User: The target is a MarR family DNA-binding transcriptional regulator from Streptosporangiaceae.

Target sequence: MGWEQDLGEADRMWRTYIEMAKHLNSHLQQHLQREYDLSAADFEVLVRLTESKRREMPVAELAAATQWEKSRLSHQLTRMVQRGLVERVDTDDRRYPDVRLTDKGYAAINQAVPEHTKMVHALFIDVLGHERLAGFAEACADVLRTLDEHREHDCPL

Starting minibinder: SKKNLSSKFIVTALSFMIEMVEYRIRHGDGNEKQLEEALAEVEALKAEAEAAGDDSEALQAIYERIKALGKKANNYFLYMLFLIVLAEI

Co-folded model of the target and the binder:
Amino acid sequence: MGWEQDLGEADRMWRTYIEMAKHLNSHLQQHLQREYDLSAADFEVLVRLTESKRREMPVAELAAATQWEKSRLSHQLTRMVQRGLVERVDTDDRRYPDVRLTDKGYAAINQAVPEHTKMVHALFIDVLGHERLAGFAEACADVLRTLDEHREHDCPL
Amino acid sequence: SKKNLSSKFIVTALSFMIEMVEYRIRHGDGNEKQLEEALAEVEALKAEAEAAGDDSEALQAIYERIKALGKKANNYFLYMLFLIVLAEI
């Protein structure tokens, strides 16, 4: 009996979650790319910059916010600079320059957000409905707290 | 107007939003001023919902304020949280 045949119900439920998240994110990303010429990575960077003071953020802070490796983020920002969506801003700390949202980048994210939100509603929020959405949100919050505890302390697991 | 509003459902949904906003504040993730302002507003709404009990008119007013806050949110995280809250209630 291989390890695949020993998978239990909980493991299959976990796998279903992984497949759902993969396919949902792929569908949303394809829509952003087709309709707004934005990758999911473009969208995440632009969103984080709209949430920051003066639409500007140190690259190190953006890396922490996105949970991306610095090299991945650097490559992404280079592509977005070439497209005029963001710009690098020189600072006294050359290791960690600031990144700022351009007017073009701001216009792009403001066009995309309303329709992206409608799709999240149609494909996830409305599918679950009131009761299941509340239960899922609570479960997600529980997992986030566990992740915080794991990072702050040695987790016995 | 929305029918069948429940103080319990509103309190539960706003408690979730408070937890998510506090999570961002704890992690230094996002615009601190916007998050603190949203936290204060949502905490006030939760307290009003707790005090309202079965008062349908008060609950409807709270619901309309939540909708208004969502419509004017200029922060994607807060915008999505308000929409999730509205879907729960």
């Amino acid at each position: 009996m291989g390890w695949e045949q020993d998978l239990g119900e909980a493991d299959r439920m976990w796998r279903t979650y992984i497949e759902m998240a993969k396919h949902l994110n792929s569908h949303l990303q394809q829509h952003l790319q087709r309709e707004y010429d934005l990758s999911a990575a473009d969208f995440e960077v632009l969103v984080r910059l709209t949430e920051s003071k003066r639409r500007e953020m140190p690259v190190a802070e953006l890396a922490a916010a996105t949970q991306w490796e610095k090299s991945r983020l650097s490559h992404q920002l280079t592509r977005m600079v070439q497209r005029g969506l963001v710009e690098r801003v020189d600072t006294d700390d050359r290791r960690y320059p600031d990144v700022r949202l351009t007017d073009k980048g701001y216009a792009a994210i403001n066009q995309a957000v309303p329709e992206h939100t409608k799709m999240v509603h149609a494909l996830f929020i409305d599918v679950l409905g009131h009761e299941r959405l509340a239960g899922f949100a609570e479960a997600c919050a529980d997992v986030l707290r566990t992740l915080d505890e794991h990072r702050e302390h040695d987790c016995p697991l | 107007s929305k029918k069948n509003l429940s103080s319990k459902f509103i309190v539960t949904a706003l408690s979730f939003m408070i937890e998510m906003v506090e999570y961002r504040i704890r992690h230094g993730d996002g615009n601190e001023k916007q998050l603190e302002e949203a936290l204060a507003e949502v905490e006030a709404l939760k307290a009003e919902a707790e005090a309202a009990g079965d008062d349908s008119e008060a609950l409807q007013a709270i619901y309309e304020r939540i909708k208004a806050l969502g419509k004017k949110a200029n922060n994607y995280f807060l915008y999505m949280l308000f929409l999730i809250v509205l879907a729960e209630i």

Advisor: All structures and binding effects here are computed predictions, not measurements.

User: What does M20L do to the binder?

Advisor: Met20, in helix 1, rests against the target's Ala141 and Leu144. With leucine, predicted affinity falls, so the starting design remains the current lead. The variant cannot be placed reliably on the target, but a shorter, branched side chain may fit this nonpolar patch less well than flexible methionine.

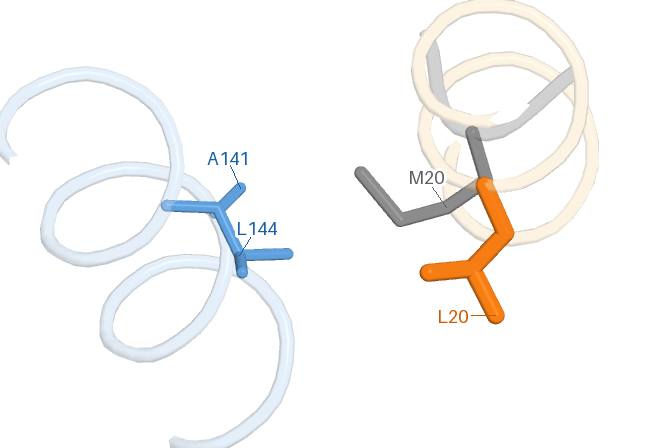
M20L beside target Ala141 and Leu144, with the old side chain in gray, the new one in orange and target residues in blue. Throughout, dashed lines are the polar contacts of just the one model drawn; a bond that most other predictions lack is treated as absent in the text.

User: What about D29F?

Advisor: Asp29 sits in a binder loop and forms a salt bridge with the target's Arg48. The variant is expected to be a weaker binder and is set aside. Its binding geometry is uncertain, so the cause could be either the lost charge or the added bulky ring.

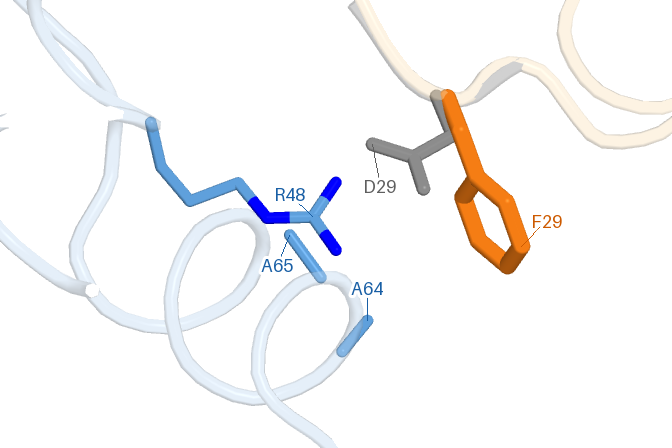
D29F overlaid on the earlier design's pose, near target Arg48, Ala64 and Ala65.

User: How does R24Y fare?

Advisor: Arg24, in helix 1, pairs with the target's Glu51 while lying near the like charge of its Arg48. Predicted affinity falls with tyrosine, and arginine stays. No dependable model of the complex emerges, though the salt bridge may be worth more than relief from the repulsion.

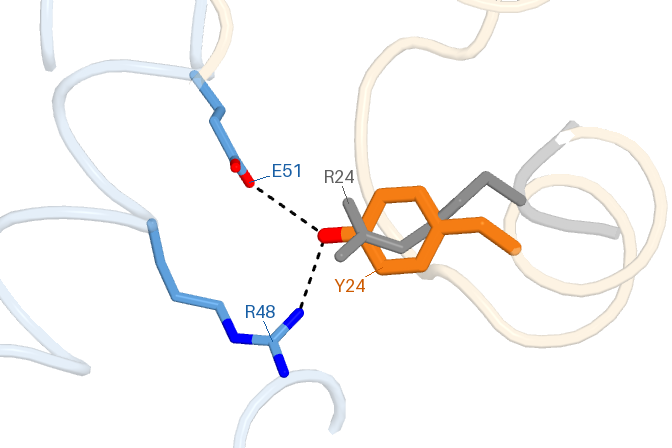
R24Y with target Arg48 and Glu51.

User: And M20F?

Advisor: This puts an aromatic ring where the binder's Met20 meets target Ala141 and Leu144. The result is expected to be a weaker binder, with no clear bound arrangement, and is dropped. Since leucine and phenylalanine are both hydrophobic, methionine's slender, adaptable shape probably matters here.

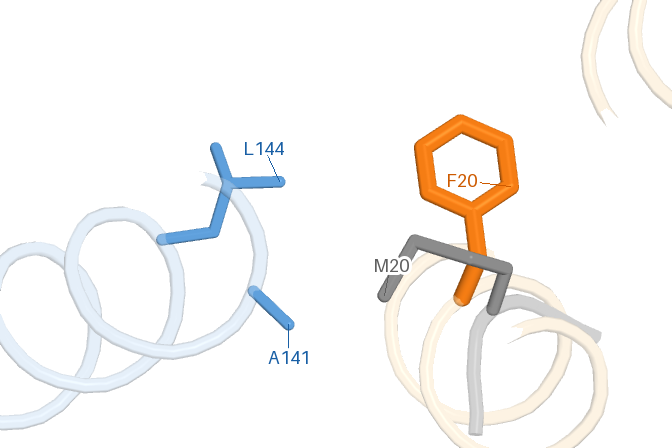
M20F next to target Ala141 and Leu144.

User: What happens with E88L?

Advisor: Glu88, in helix 4, lies against the target's Leu133 and Ala134 and has a backbone hydrogen bond with its His130. Predicted affinity is about the same, so the change is not kept. Leucine reproduces those contacts without adding any, which may explain the tie. Elsewhere, binder Tyr23 loses its hydrogen bond to target Arg151.

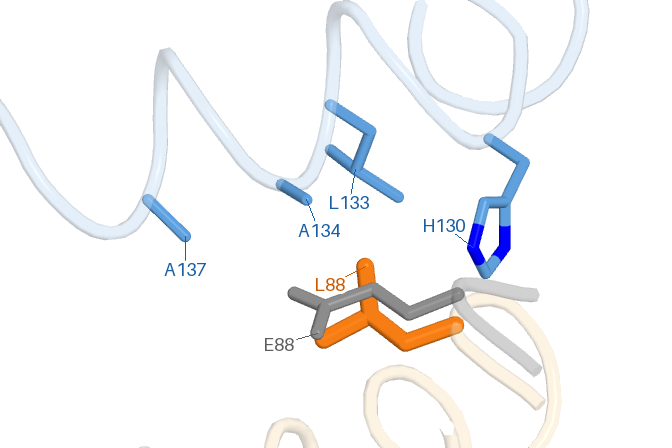
E88L among target His130, Leu133, Ala134 and Ala137.

User: What does L83S do?

Advisor: Leu83, also in helix 4, leans on the target's His121. With serine, predicted affinity rises, and this variant becomes the current lead. Serine still touches the histidine and now hydrogen-bonds to it, suggesting that this polar ring prefers a polar partner.

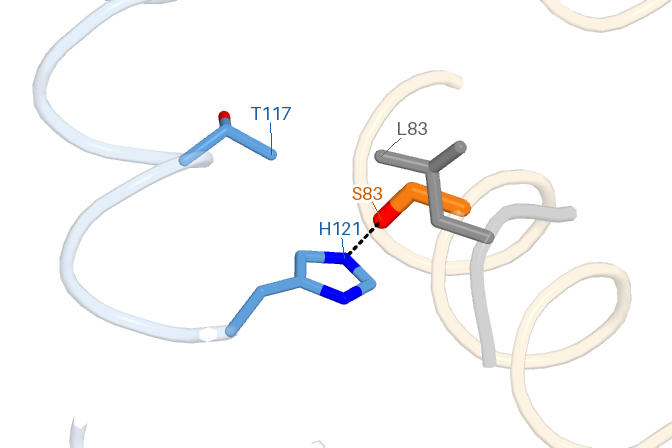
L83S beside target Thr117 and His121.

User: How about Y23R on that lead?

Advisor: Tyr23, in helix 1, contacts the target's Leu144 and Asp148 and hydrogen-bonds to its Arg151. The variant is expected to be a much stronger binder, so the current lead now carries L83S and Y23R. Arginine keeps the Leu144 contact and forms a salt bridge with Asp148, while binder Arg26 loses its own bridge to that residue. Position 23 seems well placed to offer both a carbon stem to the leucine and a positive tip to the aspartate.

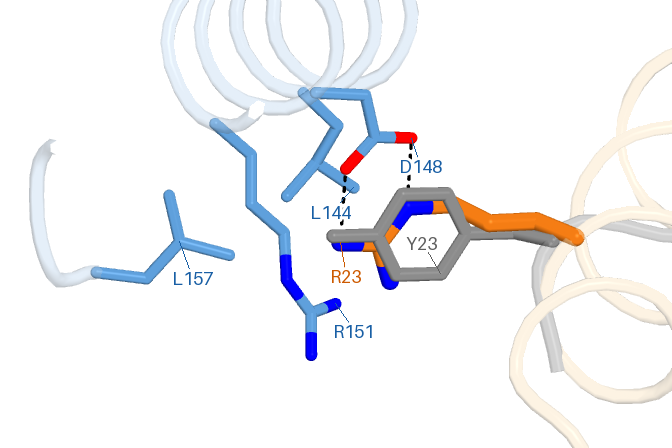
Y23R with target Leu144, Asp148, Arg151 and Leu157.

User: What is the effect of F16R?

Advisor: In the current lead, Phe16 of helix 1 covers the target's Ala137 and Ala141. Predicted affinity falls sharply, and phenylalanine is retained. Arginine touches Ala137 but loses Ala141. These small nonpolar residues probably suit a broad hydrophobic ring far better than a charged chain.

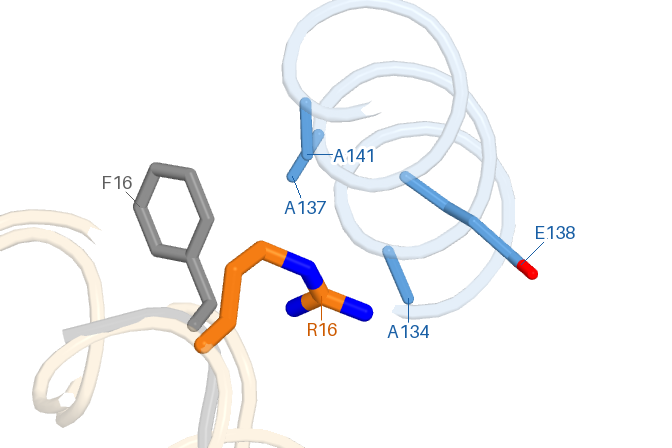
F16R near target Ala134, Ala137, Glu138 and Ala141.

User: And E19Q?

Advisor: Glu19, in helix 1, makes a salt bridge with the target's Arg145. Its neutral counterpart is expected to give a much weaker binder, so the lead is unchanged. Glutamine still hydrogen-bonds to Arg145, which points to charge as the missing ingredient.

Other contacts shift too and may contribute. Binder Glu88 loses its backbone bond to target His130 and its contact with Ala134. Meanwhile, binder Arg26 regains target Asp148, binder Ser83 adds a backbone bond to target His121, and binder Ile89 meets His130.

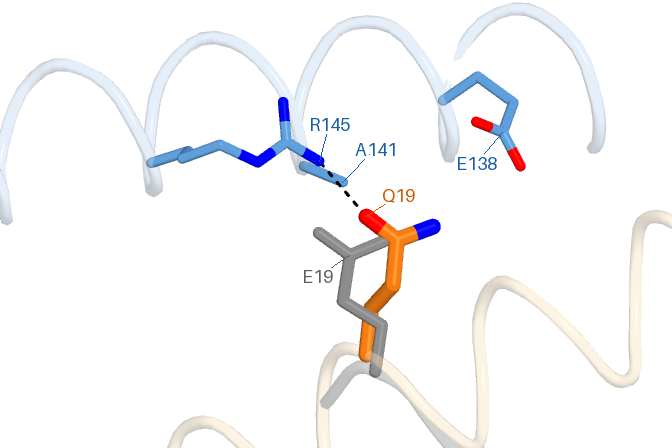
E19Q with target Glu138, Ala141 and Arg145.

User: How does Y79M compare?

Advisor: Tyr79, in helix 4, sits against the target's Val113 and Thr117. Predicted affinity holds roughly steady, and the lead keeps tyrosine. Methionine reaches the same residues, so nonpolar contact appears to matter more than the ring or its hydroxyl.

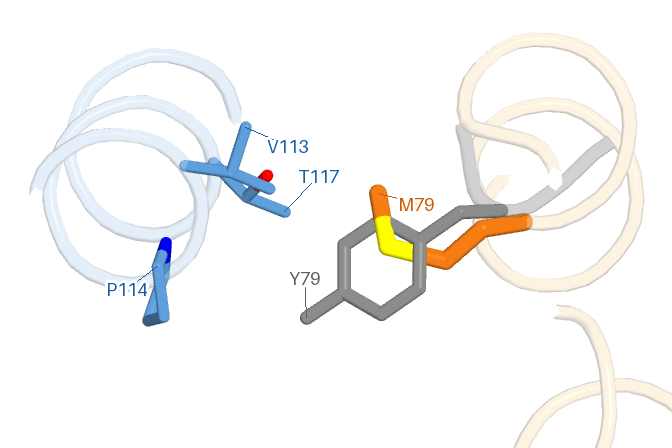
Y79M beside target Val113, Pro114 and Thr117.

User: What about S83E?

Advisor: The binder's Ser83 touches and hydrogen-bonds to target His121. The variant is expected to bind about as well, so serine stays. Glutamate preserves a hydrogen bond to the histidine while resting on target Thr117 instead. That fits the idea that the bond counts for more than side-chain size.

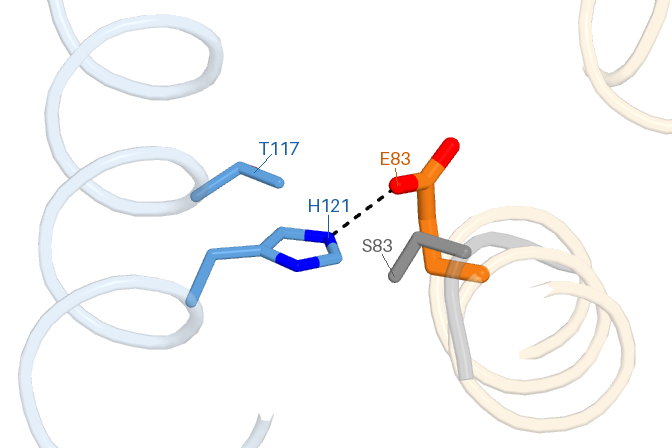
S83E next to target Thr117 and His121.

User: What does E88M do?

Advisor: Binder Glu88 still contacts target Leu133 and Ala134, with its backbone bond to His130. Predicted affinity rises, and E88M joins L83S and Y23R in the current lead. Methionine gives up the backbone bond but keeps the other contacts and extends to target Ala137. That extra reach is the likely benefit, since leucine gains neither that contact nor predicted affinity, although its comparison uses an earlier lead.

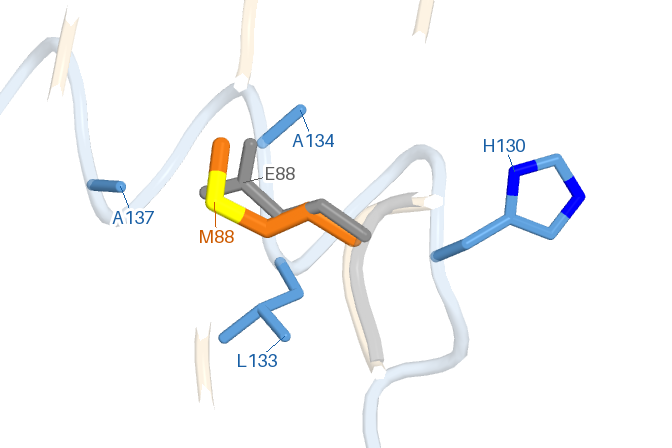
E88M among target His130, Leu133, Ala134 and Ala137.

User: What happens with N74Q?

Advisor: Asn74, in a binder loop, only grazes the target's Thr50. Predicted affinity is essentially unchanged, and the change is not carried forward. Glutamine makes similarly faint contact, so this position probably lies too near the edge for a conservative swap to matter.

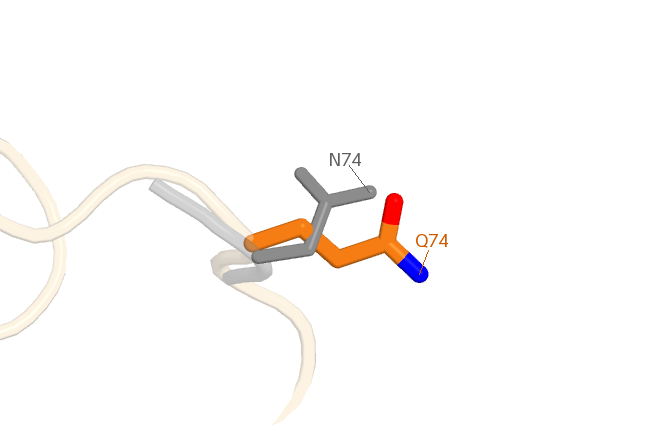
N74Q, with no target residue near enough to be drawn.

User: How does A87L fare?

Advisor: Ala87, in helix 4, lightly brushes the target's His121, Ile125, His130 and Leu133. This variant is expected to be a far weaker binder, so alanine remains. Leucine presses against Ile125 and Leu133 and gains a backbone hydrogen bond to His130. Binder Asp29, Ile84 and Met88 also gain contacts, with target Ala65, Leu133 and His130 respectively.

However, binder Tyr79, Met80 and Ser83 lose their respective packing against target Val113, Val120 and His121. The larger side chain may act as a wedge, shifting the helix out of a better overall fit.

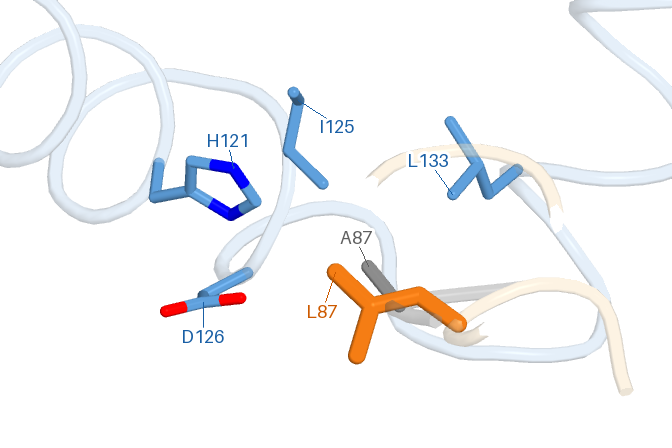
A87L with target His121, Ile125, Asp126 and Leu133.

User: And D29G?

Advisor: This removes the binder loop's Asp29 side chain, which pairs with target Arg48. Predicted affinity stays about level, and the lead keeps aspartate. Glycine loses the salt bridge and merely skims target Met57 and Glu61. The bridge therefore looks dispensable in this lead, and the predicted loss with D29F more likely reflects phenylalanine's bulk or hydrophobicity.

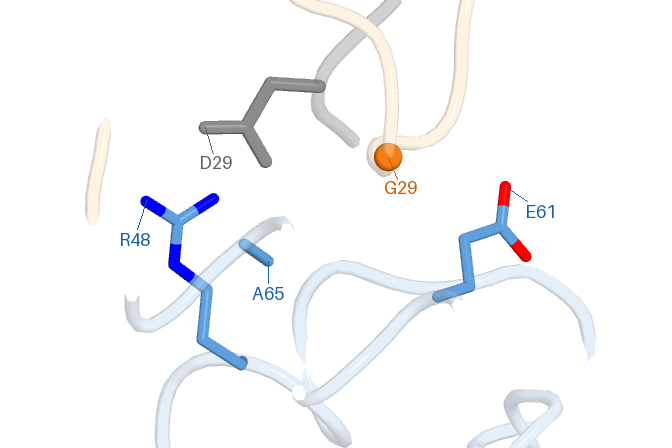
D29G near target Arg48, Glu61 and Ala65.

User: Which design ranks highest overall?

Advisor: The one combining L83S, Y23R and E88M. It is expected to be a much stronger binder than the starting design, and its interface is predicted with confidence.

Final sequence: SKKNLSSKFIVTALSFMIEMVERRIRHGDGNEKQLEEALAEVEALKAEAEAAGDDSEALQAIYERIKALGKKANNYFLYMLFSIVLAMI

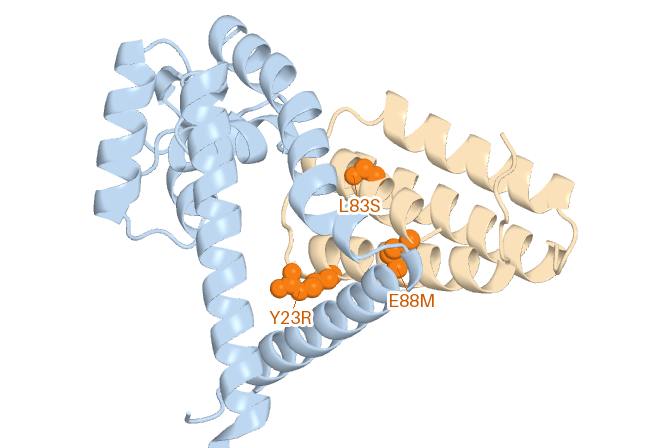
The whole final complex, with the target in pale blue, the binder in pale orange and side chains that differ from the start as orange spheres.

User: What does this target want from a binder?

Advisor: Along binder helix 1, the predictions favor hydrophobic packing alongside matched charges. Phe16 and Met20 cover the target's Ala137, Ala141 and Leu144, while Glu19, Arg23 and Arg24 pair with its Arg145, Asp148 and Glu51 respectively.

On helix 4, they favor a hydrogen-bonding side chain at 83 for target His121, a small one at 87, and a long, flexible, nonpolar one at 88 that reaches target Ala137. Position 79 accepts tyrosine or methionine. Binder Tyr76 also rests on target Phe43, Val47 and Val113, and binder Met80 on target Thr117 and Val120, though no variant tests either.

The predictions argue against arginine at binder position 16, neutralizing 19, leucine or phenylalanine at 20, tyrosine at 24, and bulky hydrophobic residues at 29 or 87, where an added local contact may come at the expense of the wider fit.